# Reading an Antibody Interface on a Bacterial Cation Transporter, One Replacement at a Time

The target is a cation transporter from Desulfosporosinus; the sequence shown may be only one domain of it.

Target sequence: MTLIANLYDYLIKIHIVHSIPGRLRLAIPAMKEIPKAWQVDSLAVTELIEAIPGVKAASYNYLTGSALITYDAARLDEKQIITYLKKMLRIVASHRTQLAKTKVEELDEAVYKMREIIKFEMSL

The binder is an antibody Fv, a heavy and a light variable domain. The prefixes H: and L: mark its residues, and each chain is numbered sequentially from its first residue. Residues without a prefix belong to the target.

Starting binder, heavy then light chain: VH: EVQLQESGPSLVKPSQTLSLTCSVTGVSIDGYLWNWIRKFPGNKFEYMGYILTKDFTKYNPSLKSRISFTRDTSKNQFYLKLNSVTTEDTATYYCAILSDDIWGAGTTVTVSS VL: DVVMTQSPVSLPVSLGDQASISCRSSQSLQDSNGNTFLHWFLQKPGQSPKLLIYKVSNRASGVPDRFSGSGSGTDFTFKISRVEAEDLGVYFCFQANDGHITFGGGTKLEIK

Predicted starting complex, target first:
Amino acid sequence: MTLIANLYDYLIKIHIVHSIPGRLRLAIPAMKEIPKAWQVDSLAVTELIEAIPGVKAASYNYLTGSALITYDAARLDEKQIITYLKKMLRIVASHRTQLAKTKVEELDEAVYKMREIIKFEMSL
Amino acid sequence: EVQLQESGPSLVKPSQTLSLTCSVTGVSIDGYLWNWIRKFPGNKFEYMGYILTKDFTKYNPSLKSRISFTRDTSKNQFYLKLNSVTTEDTATYYCAILSDDIWGAGTTVTVSS
Amino acid sequence: DVVMTQSPVSLPVSLGDQASISCRSSQSLQDSNGNTFLHWFLQKPGQSPKLLIYKVSNRASGVPDRFSGSGSGTDFTFKISRVEAEDLGVYFCFQANDGHITFGGGTKLEIK
């Protein structure tokens, strides 16, 4: 089993820290271990999460390994949000061989490409 | 206006490699996700997969050992290669931007000895 | 794989009749958020496919009101309220969930 296959398993571990209708805080411990040069701070990532029907806003913080999602509780619940996020991560993992070849200076371009692939596969 | 046109051989022998070209006018191939679809005799469609620019690809699992997609940005073209063809690969082949409902005219390929 | 089954295979109608085409999937097409990525297209003789209905019931741009779609879960219906001569061709359903696209076997609309 390769290190890259193990990284997929670690990246999909998402813990609920706090949840009330309309507000969901998640812990993603693997985010704290991403080297600073690889920490994507991209509108493309935020746009993907906000494209989930019913999501109002999303933010994430690599230092704390956390994400905050606000949403329309009449349309969406916490299970559905986590299901969407896990599906996005599974799509990323299906391209892990190509992503493993990505150099740090190519990372922003790879994020934009992954956004287009995720949008297509999830029909967003 | 965006136009897509498939080209390649109309007849291929069994065990050979089928090579098809999708030529694109009206837009750069950068920035679109390109699909290949084929239609068998009897009106049966099969999705073959996609290529995004810079060789990010996904293939129908039923074809993954035999199929590859490539592109050439300087010619504004995408390519399909299908190895080890049989008579069951006889079909009309289309390239498409499915999200925009833009299809090529299709090219018919017969696999026969 | 999600298997899409269309019926009938052939549908002869007179001009002005209503036409109805069924599409059934081997599993529910509704995702966890209520979206259903079930679509209909027409291929006229000698032409490229043309999208008619997307996401069960939404008409694509330029598609006349006489075309409609309905259904949920595993059972979907496409209707033409009054068949016109230019409607001749083969109608297909397809699903696009998870980027894995599968197609129905088609329904040939024949005008008598």

The site lies mostly on helices. One stretch runs from K79 through Q80, T83, K87, R90, S94, H95 and Q98 to L99. Another runs from A110 through K113, M114, E116, I117, F120, E121 and M122 to S123, and L124 follows in a loop. The surface is mixed: basic at K79, K87, R90 and K113, acidic at E116 and E121, and greasy at L99, M114, I117, F120 and L124. A binder must therefore match charge in some places and bury hydrophobic side chains in others.

Every structure, contact and verdict on binding below comes from computation, and none was measured at the bench. The starting binder could not be placed on the target with confidence, so its contacts are not described. Each later design changed one or two residues of the working design, meaning the best one so far.

## 1. L:A96G

L:A96 sits in CDR-L3, the third light-chain loop. The replacement took away its methyl group, leaving glycine, which has no side chain. What the alanine touched is unknown, because the starting binder had no reliable placement.

The new design ranked better in the computed comparison, so L:G96 was carried forward. In its model, L:G96 made only slight contact with L124. A smaller residue may have let the loop sit more comfortably near the target, but with no trustworthy "before" structure that remains a guess.

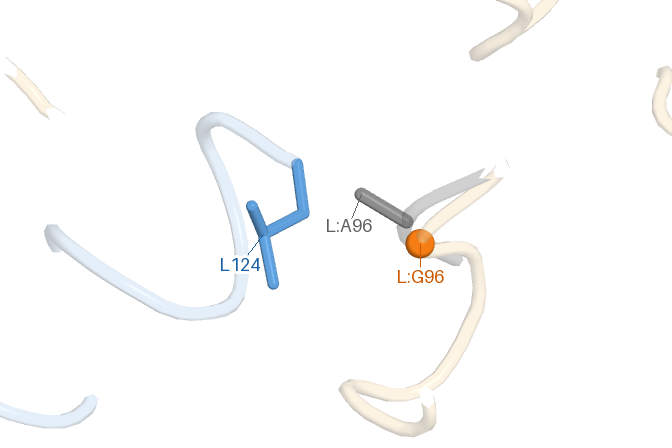
L:A96G in close-up, with the old side chain in gray, the new residue in orange and the target's L124 in blue; the old binder is laid onto the new pose. These views use one predicted model apiece and draw its polar contacts as dashes; some don't hold up in repeat predictions, and the text doesn't count them.

## 2. H:D55G and L:N33S

Two replacements were made together. H:D55, in CDR-H2, made only marginal contact with Q98, and glycine removed its acidic side chain. L:N33, in CDR-L1, lay against Q80, T83 and Y84, and serine gave it a shorter polar side chain.

The modelled interaction got stronger, and both changes joined the working design. H:G55 still just grazed Q98, while L:S33 now contacted Q80 alone. The larger gains were elsewhere in CDR-H2: H:L52 packed against E116, H:F56 packed against Q98, and H:K58 formed a hydrogen bond with S94. A backbone hydrogen bond from H:T57 to Q98 disappeared. Losing a charge and some bulk may have let CDR-H2 settle closer, but the two replacements were never tested apart, so neither can claim the credit.

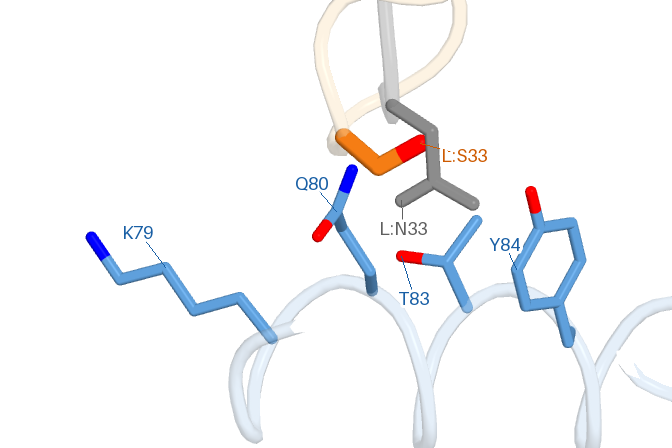
L:N33S in close-up, with target residues K79, Q80, T83 and Y84.

## 3. L:F37Y

L:F37, also in CDR-L1, packed against L124. Tyrosine keeps the aromatic ring and adds a hydroxyl group, so this replacement asked whether a little polarity matters here.

It was predicted to be neutral, and the working design kept L:F37. L:Y37 still packed against L124. The shared ring probably supplies most of what this position offers, with the hydroxyl neither helping nor hurting noticeably.

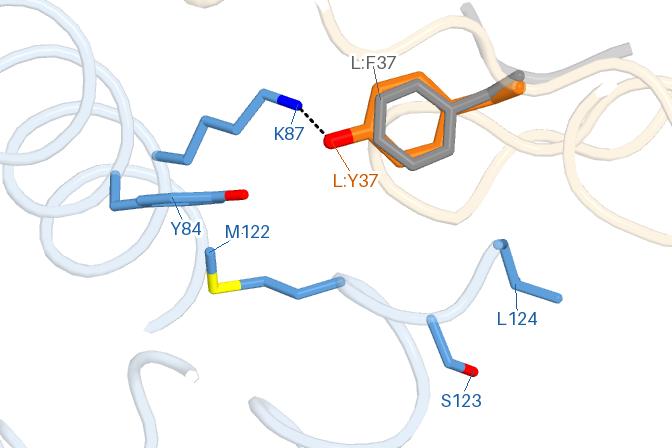
L:F37Y in close-up, with target residues Y84, K87, M122, S123 and L124.

## 4. L:S32D

L:S32, another CDR-L1 residue, formed a hydrogen bond with T83. Aspartate is slightly larger and brings a negative charge to a part of the target that includes K79 and K87.

Computed binding went up, and L:D32 entered the working design. The bond to T83 gave way to a hydrogen bond from the backbone of L:D32 to K79. In CDR-L3, the backbone of L:G96 also gained a hydrogen bond with the backbone of L124. An acidic residue near lysines is a sensible charge match, though the model shows no salt bridge from the new side chain itself, so the charge explanation is tentative.

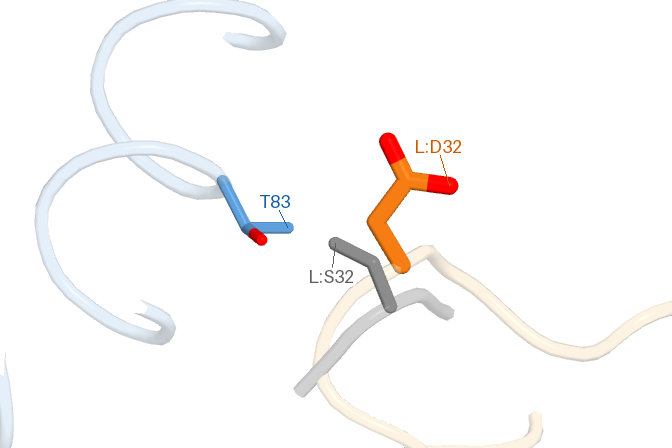
L:S32D in close-up, with target residue T83.

## 5. H:L52H and L:G99Y

This design again paired two replacements. H:L52, in CDR-H2, packed against K113, E116 and I117; histidine is more polar and carries a ring. L:G99, in CDR-L3, made a hydrogen bond from its backbone to E121; tyrosine put a large aromatic side chain where there had been none.

The design ranked far worse, and neither change was kept. The model no longer gave a confident placement, so no new contacts can be read. Loss of a greasy contact at H:52 and crowding at L:99 are both plausible causes, but the pair was tested only together, and the blame cannot be divided.

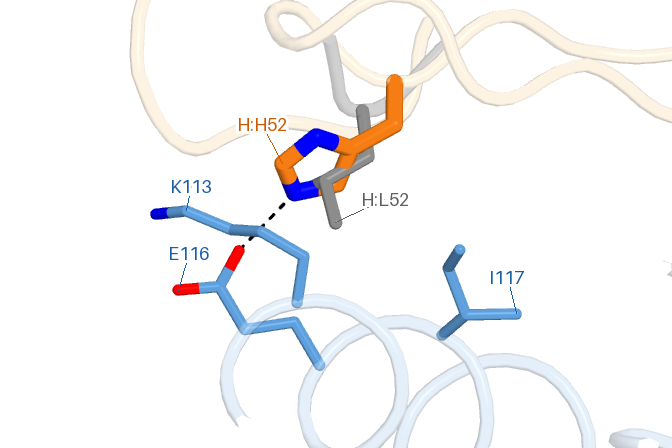
H:L52H in close-up, with target residues K113, E116 and I117.

## 6. H:F56Y

H:F56 sat in CDR-H2 against a broad patch formed by Q98, L99, A110, K113, M114 and I117. As at L:37, tyrosine preserved the ring and added a hydroxyl.

Predicted affinity was essentially unchanged, so the working design stayed as it was. H:Y56 still packed against Q98, K113, M114 and I117, but no longer against L99 or A110. The retained ring probably made up for the contacts that were lost.

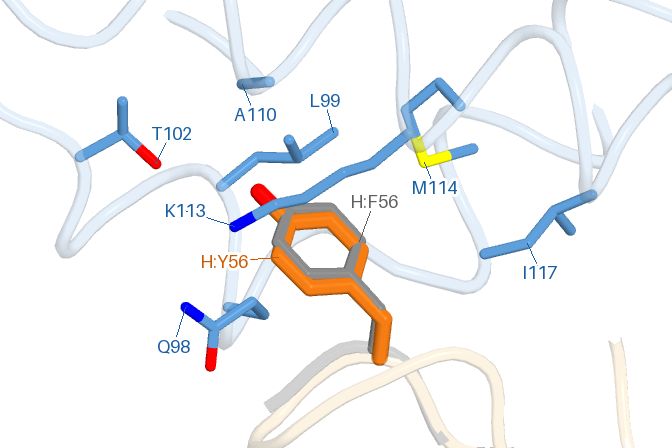
H:F56Y in close-up, with target residues Q98, L99, T102, A110, K113, M114 and I117.

## 7. H:Y32R and H:F56Y

The same tyrosine at H:56 was now combined with a replacement in CDR-H1. H:Y32 had no steady contact with the target, and arginine exchanged its aromatic ring for a long, positively charged side chain. H:F56 began with the same broad patch described above.

The combination ranked about level with the working design, which was left unchanged. H:R32 found no steady partner either. H:Y56 packed against Q98, L99, K113, M114 and I117, missing only A110 from the original patch. This fits a position 32 that lies outside the working contacts and a position 56 that accepts either aromatic residue.

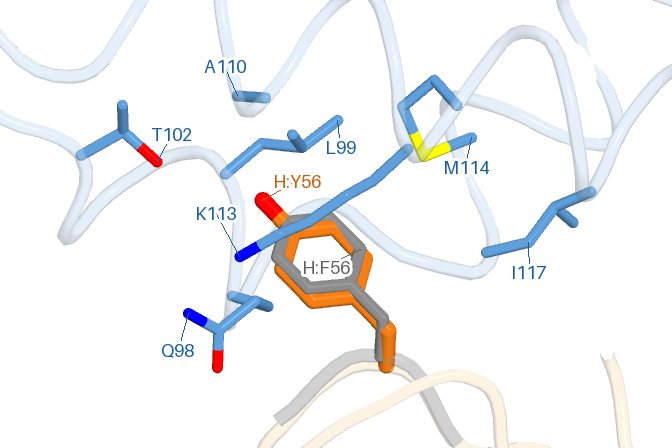
H:F56Y in close-up within the paired design, with target residues Q98, L99, T102, A110, K113, M114 and I117.

## 8. H:W34S

H:W34, in CDR-H1, made no steady contact with the target. Serine replaced its large aromatic side chain with a small polar one, a drastic change in size.

The computed ranking barely moved, and H:W34 stayed. H:S34 also lacked a steady target contact. Nearby, H:L33 began packing against E116 while H:L52 stopped doing so. With no direct contact at stake, a small effect is unsurprising, although the model says little about what the tryptophan does for the antibody's own fold.

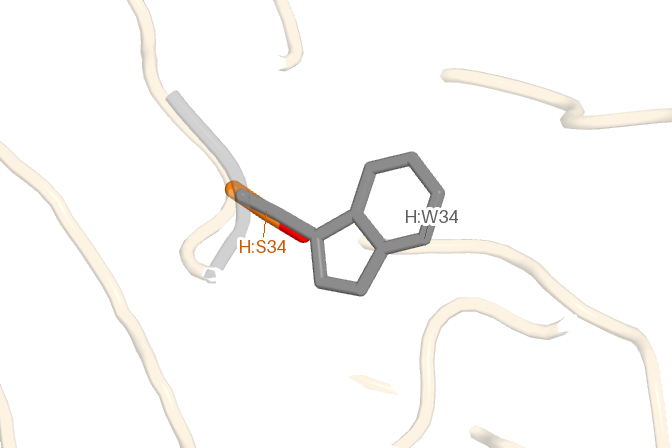
H:W34S in close-up; no target residue is close enough to be drawn.

## 9. H:Y32R

Here the CDR-H1 replacement from the earlier pair was made alone. H:Y32 still had no steady target contact in the working design, and arginine again offered reach and positive charge.

On its own it was predicted to be neutral, and it was not adopted. H:R32 made no steady contact. A charge can contribute little directly if it meets no partner, which is the likeliest reading here.

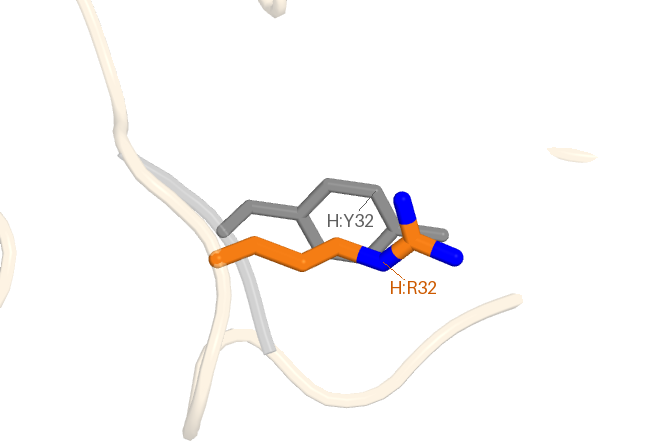
H:Y32R in close-up; no target residue is close enough to be drawn.

## 10. L:D98K

L:D98, in CDR-L3, made only slight contact with R90 and E121, two residues of opposite charge. Lysine reversed the binder's charge from negative to positive.

The replacement was predicted to be strongly deleterious, and L:D98 was retained. The variant had no confident placement, so its contacts are unknown. Repulsion between the new lysine and R90 is a reasonable suspicion, even though E121 might have been expected to welcome it.

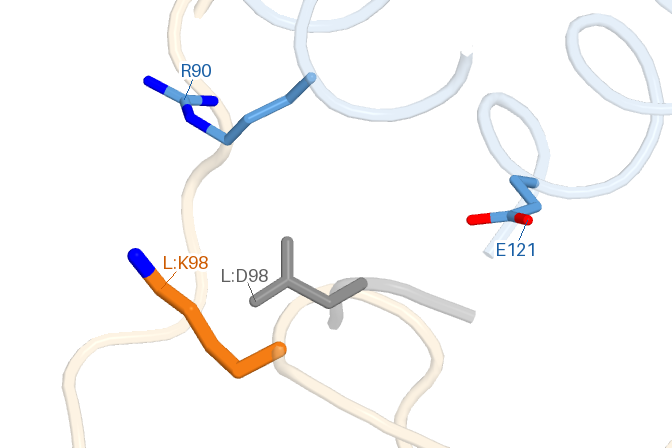
L:D98K in close-up, with target residues R90 and E121; the variant is laid onto the earlier design's pose.

## 11. H:N35D

H:N35, at CDR-H1, only grazed F120. Aspartate is nearly the same size as asparagine but carries a negative charge.

Computed binding fell sharply, and the working design kept H:N35. H:D35 touched F120 just as lightly as before. In CDR-H2, H:T57 gained a backbone hydrogen bond to Q98, while H:F56 lost its packing against that residue. These modest shifts do not explain so large a drop; an unpaired charge beside a greasy residue may be part of the answer.

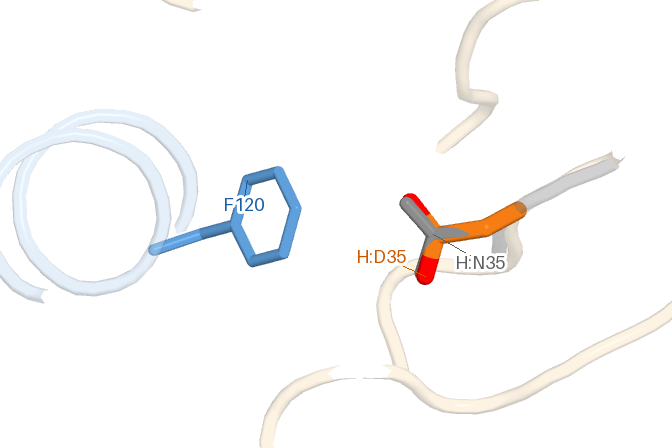
H:N35D in close-up, with target residue F120.

## 12. H:F56Q

This design returned to H:F56 and its patch of Q98, L99, A110, K113, M114 and I117. Glutamine has some length, but it is polar and has no ring.

The modelled interaction became much weaker, so phenylalanine stayed. H:Q56 formed a hydrogen bond with H95 but packed only against Q98 and I117. Around it, H:K54 gained packing against K113, and H:T57 gained a backbone hydrogen bond to Q98. In exchange, H:T53 lost its packing against K113, H:K58 lost its hydrogen bond to S94, and L:G96 lost its backbone bond with L124. One new polar contact probably could not replace the broad aromatic packing that tyrosine had largely preserved.

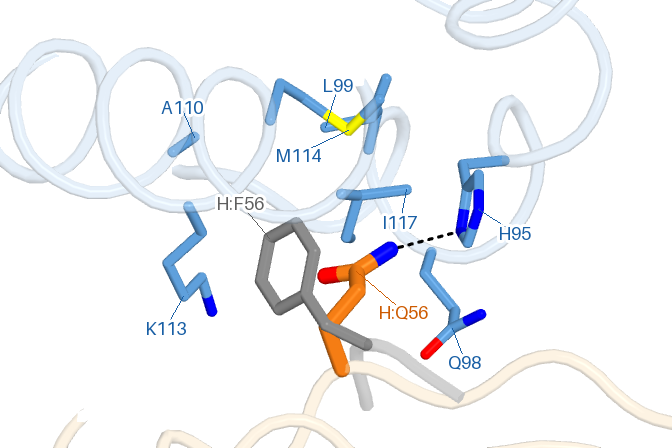
H:F56Q in close-up, with target residues H95, Q98, L99, A110, K113, M114 and I117.

## 13. H:F56G

At the same position, glycine removed the side chain altogether, and with it every side-chain contact that H:F56 could make with the patch.

Predicted affinity decreased greatly, and the change was not carried forward. No confident placement emerged, so there are no new contacts to describe. The result fits the idea that this patch needs a large aromatic group to cover it.

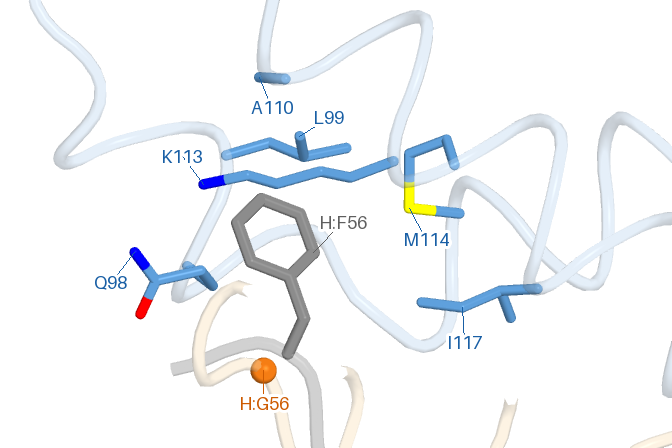
H:F56G in close-up, with target residues Q98, L99, A110, K113, M114 and I117; the variant is laid onto the earlier design's pose.

## 14. H:K58S

H:K58, in CDR-H2, formed a hydrogen bond with S94 and a salt bridge with E121. Serine is short and uncharged.

The design ranked far worse, leaving H:K58 in place. H:S58 had no steady contact with the target. Serine cannot form a salt bridge, so losing the charge pairing with E121 is a likely cause.

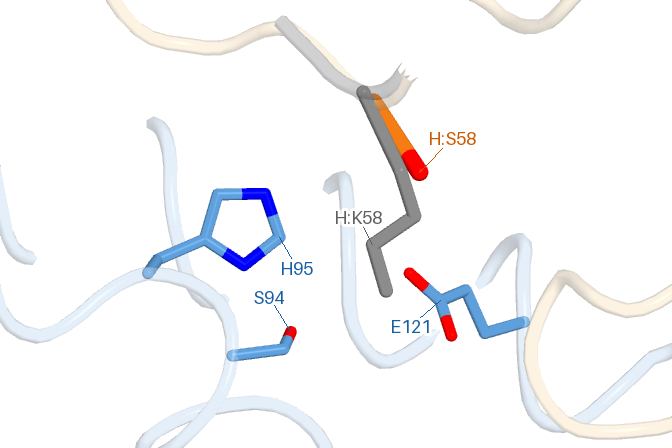
H:K58S in close-up, with target residues S94, H95 and E121.

## The best design and what this target wants

The best design overall was the one reached with L:S32D. It carries L:A96G, H:D55G, L:N33S and L:S32D, and it ranked far better than the starting binder by computation. Its modelled interface is only moderately confident.

Final binder, heavy then light chain: VH: EVQLQESGPSLVKPSQTLSLTCSVTGVSIDGYLWNWIRKFPGNKFEYMGYILTKGFTKYNPSLKSRISFTRDTSKNQFYLKLNSVTTEDTATYYCAILSDDIWGAGTTVTVSS VL: DVVMTQSPVSLPVSLGDQASISCRSSQSLQDDSGNTFLHWFLQKPGQSPKLLIYKVSNRASGVPDRFSGSGSGTDFTFKISRVEAEDLGVYFCFQGNDGHITFGGGTKLEIK

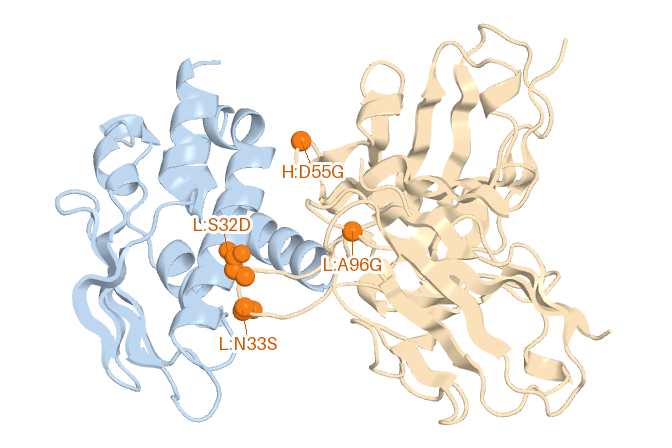
The whole final complex, with the target in pale blue, the binder in pale orange and the side chains that differ from the start as orange spheres.

The predictions favor a large aromatic residue at H:56, in the middle of the CDR-H2 contact. Phenylalanine and tyrosine ranked alike over the patch from Q98 to I117, while glutamine and glycine fared much worse. At H:58 they favor lysine, which can pair with E121 and reach S94; the one short, uncharged substitute tried there was poorly predicted.

H:L52 packs against K113, E116 and I117, and a greasy side chain looks suitable. L:G99 offers a backbone bond to E121, so a small residue seems sensible. Both lessons are provisional, because these positions were changed only together. H:Y50, never varied, also contacts H95, I117, F120 and E121 in the final model.

On the light chain, acidic residues suit the lysine-bearing part of the site: L:D31 forms a salt bridge with K87, and aspartate at L:32 ranked better than serine. An aromatic residue at L:37 covers L124, with or without a hydroxyl. Glycine at L:96 was preferred to alanine. The small residues at H:55 and L:33 arrived together, so their separate value is unknown.

The predictions advise against a positive charge at L:98, near R90, and a negative one at H:35, near F120, though the contacts explain the second poorly. H:32 and H:34 tolerated the changes tried and touch the target little, so they are unpromising places to seek direct gains.